Q: The target is a bacterial BrnT family toxin, with this sequence: MKLEWDAAKAALNLQKHGVAFEDATRVFLDGGRIESYDGREAYGEDRWATIGQVYTAVLYVVYTVRHEDTIRIISARRALSHEQKQYREANA

The starting minibinder is: SEEALRAFARAVREADARAILRLLYAAKSNREFERFLDILESFGYKIKISGDTLLIHRGGVKIIFPFIGEKGKRLKRAAEEWLRRR

A: Every structure and binding effect described here is a computational prediction, not a measurement.

Q: Does the mutant with I63Y and I68E hold on to the target more tightly?

A: Seemingly not; its predicted grip stays similar. Binder position 63 only grazes the target's Ile34 and Glu35 with either side chain. Loop position 68 brushes target Asp38 and, as glutamate, Gly39 too. Elsewhere, a new backbone hydrogen bond to target Tyr37 may offset losses such as the bond to Gln86. The starting sequence remains the working design.

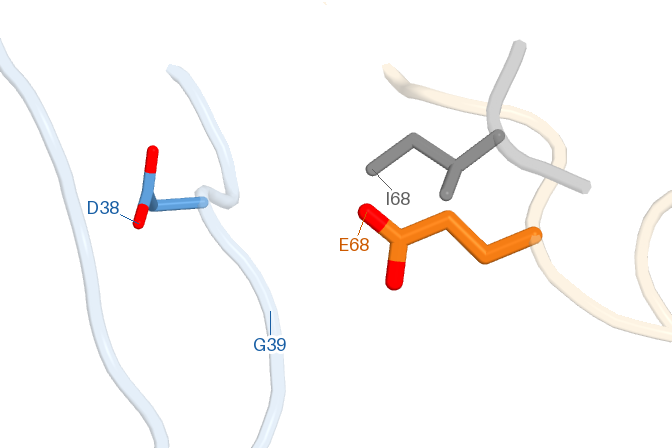
I68E beside target Asp38 and Gly39, with the old side chain gray, the new one orange and target residues blue. These views use one predicted model apiece and draw its polar contacts as dashes; a bond that most other predictions lack is treated as absent in the text.

Q: What is the verdict on H57V with I64L: tighter, looser or the same?

A: Much tighter, by prediction. The binder's His57 has no steady partner, whereas Val57 rests against target Ala90, a small nonpolar surface that plausibly suits valine. Leu64, in the binder's third strand, keeps the backbone hydrogen bonds to target Glu35 and Ser36. Binder Ser50 gains a hydrogen bond to target Glu89, and binder Leu55 settles against that same helix. Neither swap can be credited alone, and both enter the working design.

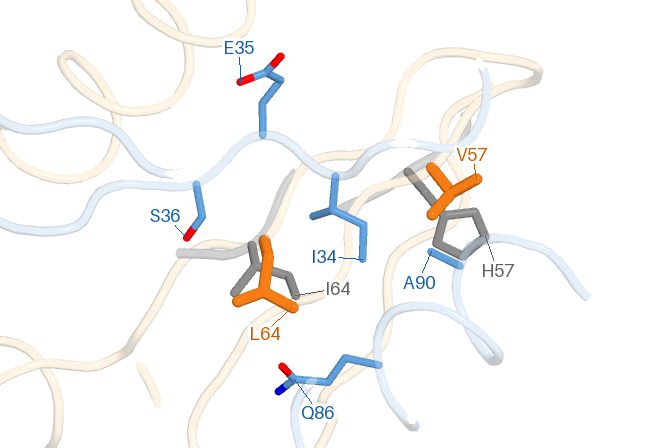
H57V and I64L with target Ile34, Glu35, Ser36, Gln86 and Ala90.

Q: Does R18P make this a better binder?

A: No, it is predicted to be a far worse one. Arg18, in the binder's second helix, lies against target Trp48 and Val65 and hydrogen-bonds to target Tyr63. The mutant has no reliable bound position. Proline cannot supply that reach or that bond, and probably strains the helix too.

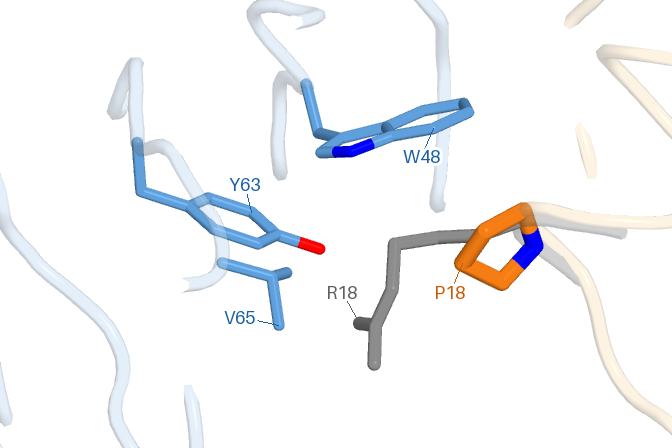
R18P laid onto the earlier design's pose, near target Trp48, Tyr63 and Val65.

Q: If the binder carried I63W, would binding get stronger?

A: No, it is expected to weaken sharply. Binder Ile63 skims target Ile34 and Glu35, and tryptophan skims only Glu35. Farther off, binder Ser50 and Leu55 lose hold of target Glu89, and the bond to target Gln86 disappears. The large ring may shift the binder's sheet, though its own contacts explain little.

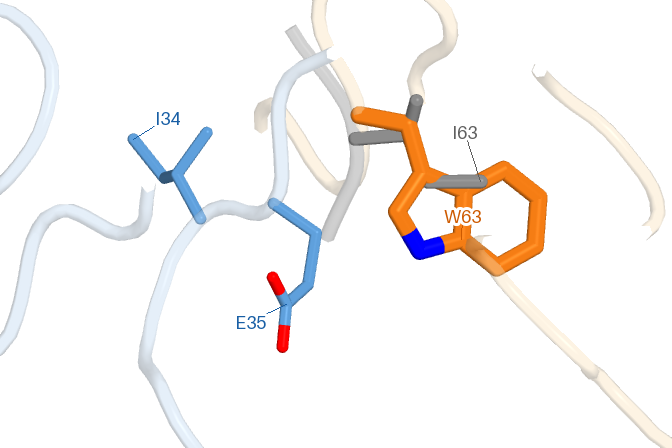
I63W beside target Ile34 and Glu35.

Q: Does the L21K mutant grip more tightly?

A: Seemingly not; its computed grip loosens greatly. Binder Leu21 nestles against target Ser36 and Trp48, and with lysine no convincing complex emerges. Burying a charge in that spot is probably costly.

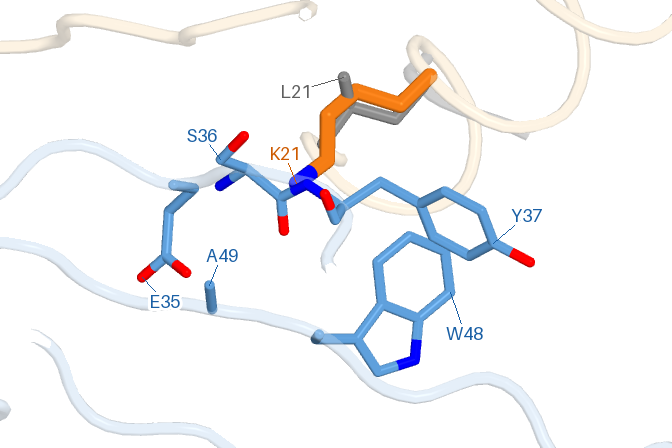
L21K laid onto the earlier design's pose, near target Ser36, Tyr37 and Trp48.

Q: Tighter, looser or the same for A17N with L55R?

A: Far looser in the prediction, with no dependable placement on the target. In the working design, Ala17 touches target Glu35, and Leu55 lies across target Glu89 and Ala90. Larger polar side chains may fit these spots poorly, but either swap could be responsible.

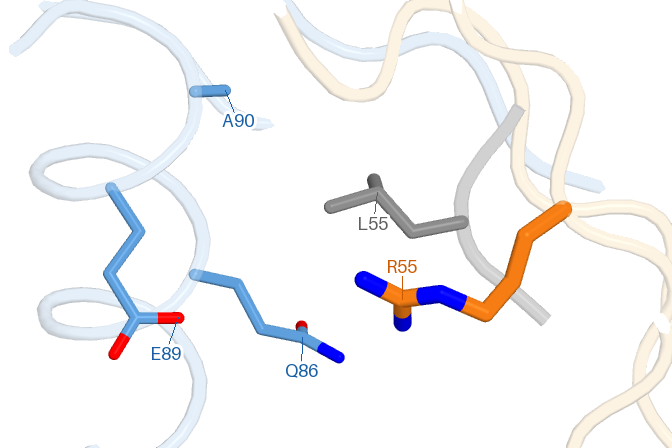
L55R with target Gln86, Glu89 and Ala90.

Q: Does R22M improve the binder?

A: No, the modelled binder is much worse. Its Arg22 forms a salt bridge with target Asp46 and leans on target Trp48. Methionine preserves the tryptophan contact but has no charge, which suggests that the salt bridge is what matters in this swap.

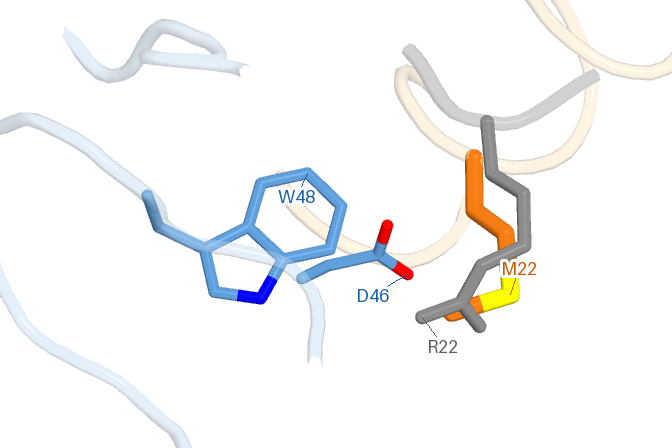
R22M with target Asp46 and Trp48.

Q: Would G60S strengthen binding?

A: Yes, predicted binding gets stronger. This binder loop residue only brushes target Gly31, before and after, so the contacts do not explain the gain. Serine is less flexible than glycine and might steady the loop. G60S joins the working design.

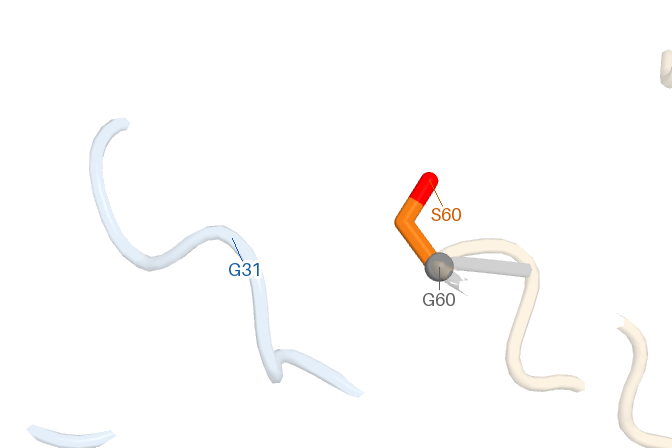
G60S beside target Gly31.

Q: Does the mutant with S50H and I63K hold on more tightly?

A: Seemingly not; its predicted hold is far weaker, and its position on the target is uncertain. Histidine may disrupt binder Ser50's hydrogen bond to target Glu89. Binder Ile63 hardly meets the target, so lysine there might instead unsettle the strand. The two effects cannot be separated.

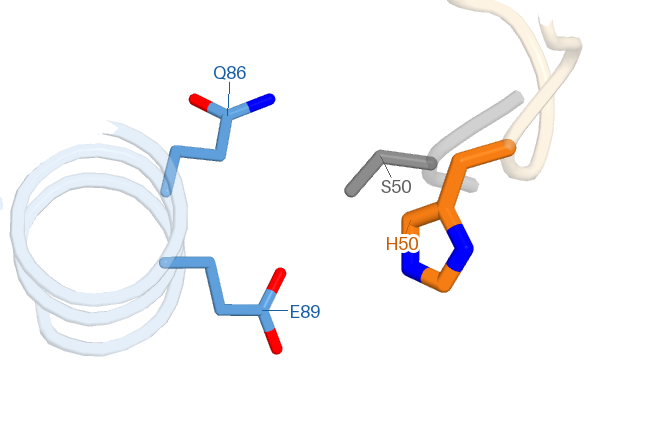
S50H with target Gln86 and Glu89.

Q: What is the verdict on L21Y with L64Y?

A: Much looser, as computed, with no trustworthy bound arrangement. Binder Leu21 fits against target Ser36 and Trp48, while binder Leu64 touches target Gln86 and bonds through its backbone to the target's strand. A bulky tyrosine could crowd either site.

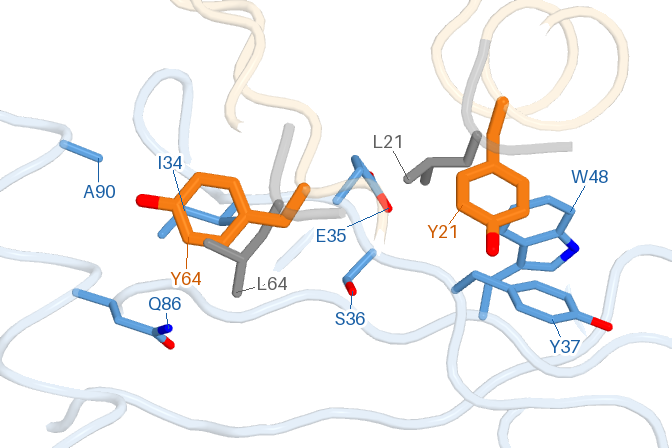
L21Y and L64Y amid target Ile34, Glu35, Ser36, Tyr37, Trp48 and Gln86.

Q: Do I68E and R74E make a better binder?

A: No, a worse one by prediction. In the working design, Ile68 now rests on target Tyr37, a contact glutamate gives up. Binder Pro66 also leaves that ring, and binder Thr53 loses its bond to target Gln86. Lost nonpolar packing may explain this, although R74E could contribute indirectly, despite having no steady target contact before or after.

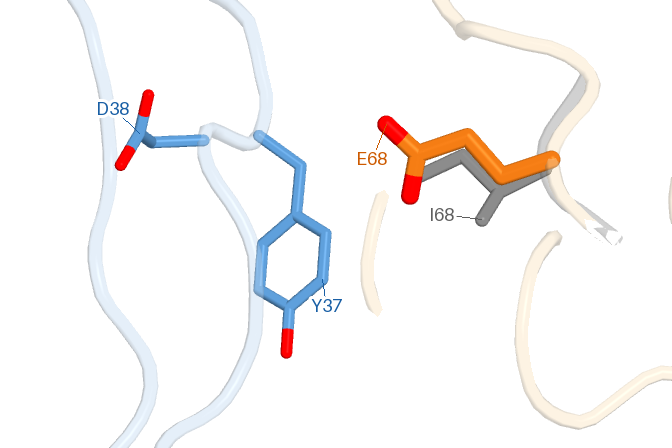
I68E near target Tyr37 and Asp38.

Q: If the binder carried T53L and I63F, would it bind more strongly?

A: No, modelled binding weakens greatly, and no clear docking emerges. Leucine cannot reproduce binder Thr53's hydrogen bond to target Gln86, and phenylalanine adds bulk where binder Ile63 scarcely reaches the target. Either change might disturb the sheet.

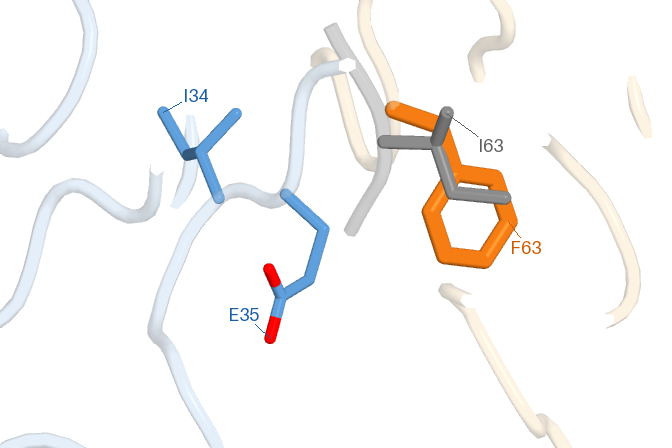
I63F beside target Ile34 and Glu35.

Q: Does the L21V mutant cling more tightly?

A: Seemingly not; its predicted grip is much looser. Valine still meets target Trp48 but trades Ser36 for Tyr37. Binder Arg22 slips off target Trp48, and binder Pro66 off target Tyr37. Being nonpolar is apparently not enough here; leucine's length and shape seem to count.

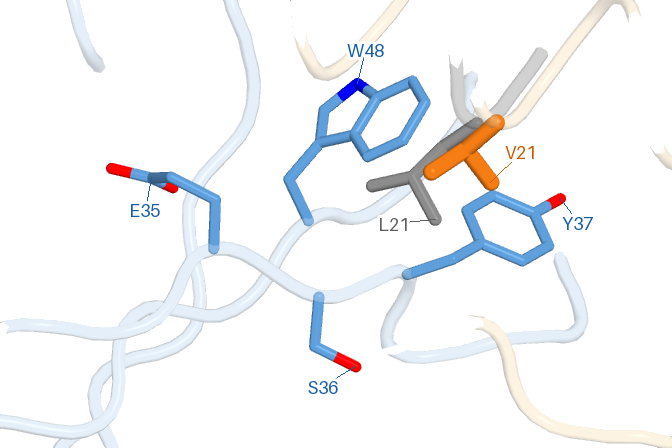
L21V with target Glu35, Ser36, Tyr37 and Trp48.

Q: Tighter, looser or the same with S50D and V57R?

A: Far looser, the prediction says. Binder Asp50 puts a negative charge beside target Glu89, where serine offers a hydrogen bond. Binder Arg57 bonds to the backbone of target Glu89 and Ala90, but the packing of binder positions 55 and 57 against Ala90 is gone. Repulsion and lost packing probably outweigh the new bonds.

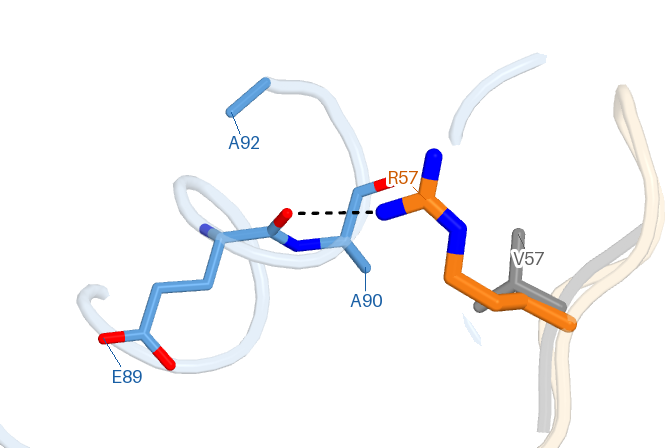
V57R with target Glu89, Ala90 and Ala92.

Q: Do K48Y and T53S make this a better binder?

A: Yes, a far better one in the prediction. Binder Lys48's salt bridge with target Glu89 gives way to a hydrogen bond from tyrosine to that residue's backbone. Binder Ser53 only grazes target Gln86, losing threonine's bond, but binder Ser50 gains a backbone hydrogen bond to Gln86. Binder Pro66 leaves target Tyr37. Together the swaps may seat the sheet better against the target's helix, and both join the working design.

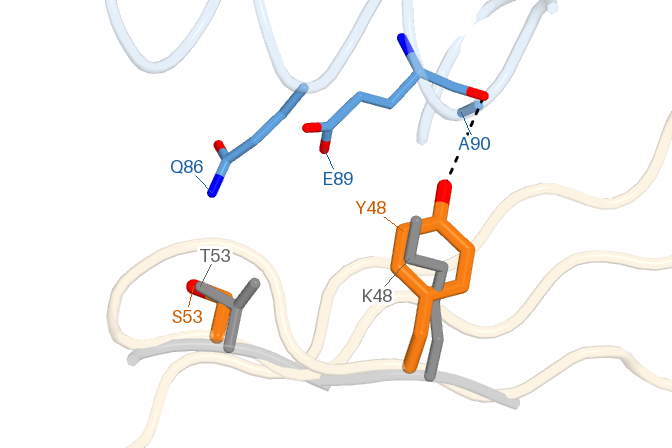
K48Y and T53S with target Gln86, Glu89 and Ala90.

Q: Would L21F with K62H strengthen binding?

A: No, it is expected to weaken a great deal. Binder Phe21 keeps target Trp48 but moves from Ser36 to Tyr37, and binder Tyr25 loses its own contact with Tyr37. Binder His62 retains most of lysine's contacts and bonds to the backbone of target Gly32 and Arg33, but lets go of Asn91. The other mutants at position 21 cast suspicion on phenylalanine without clearing histidine.

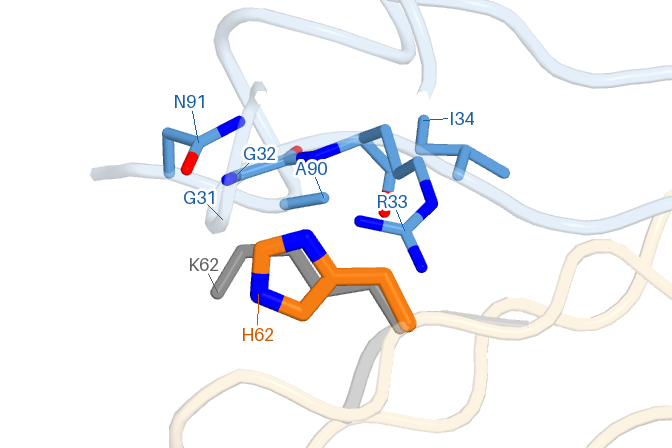
K62H with target Gly32, Arg33, Ile34, Ala90 and Asn91.

Q: Does the A17R mutant hold the target more tightly?

A: Seemingly not; its computed grip loosens. Like alanine, binder Arg17 touches target Glu35, but it also brings a positive charge near target Arg33. That repulsion may outweigh a new hydrogen bond between binder Lys62 and target Asn91.

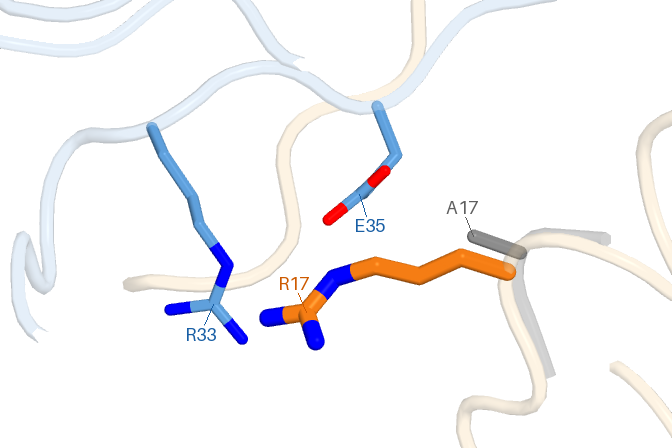
A17R with target Arg33 and Glu35.

Q: Which design is best overall?

A: The one carrying H57V, I64L, G60S, K48Y and T53S. It is predicted to bind far better than the start, and its modelled interface is confident.

Its sequence is: SEEALRAFARAVREADARAILRLLYAAKSNREFERFLDILESFGYKIYISGDSLLIVRGSVKILFPFIGEKGKRLKRAAEEWLRRR

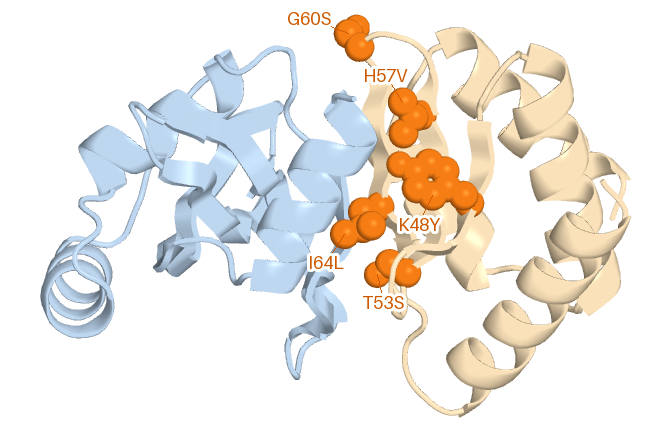
The whole final complex, with the target pale blue, the binder pale orange and side chains that differ from the start as orange spheres.

Q: What does this target want from a binder?

A: The predictions favor a helix that covers target Trp48, with binder Arg18 bonding to target Tyr63, a leucine at 21, and Arg22 pairing with target Asp46. Nearby, a small Ala17 suits the spot by target Glu35, while binder Tyr25 and Ile68 rest on target Tyr37.

They also favor a strand that pairs with the target's backbone around Glu35, through binder Lys62 and Leu64. Facing the target's helix, the preferred combination has nonpolar Val57 on target Ala90 and uncharged hydrogen-bonders, Tyr48 and Ser50, toward target Glu89, with serine also at binder positions 53 and 60.

They disfavor proline at binder position 18, replacing Leu21, removing the charge at 22 and tryptophan at 63. Like charges near target Arg33 or Glu89 also appear best avoided.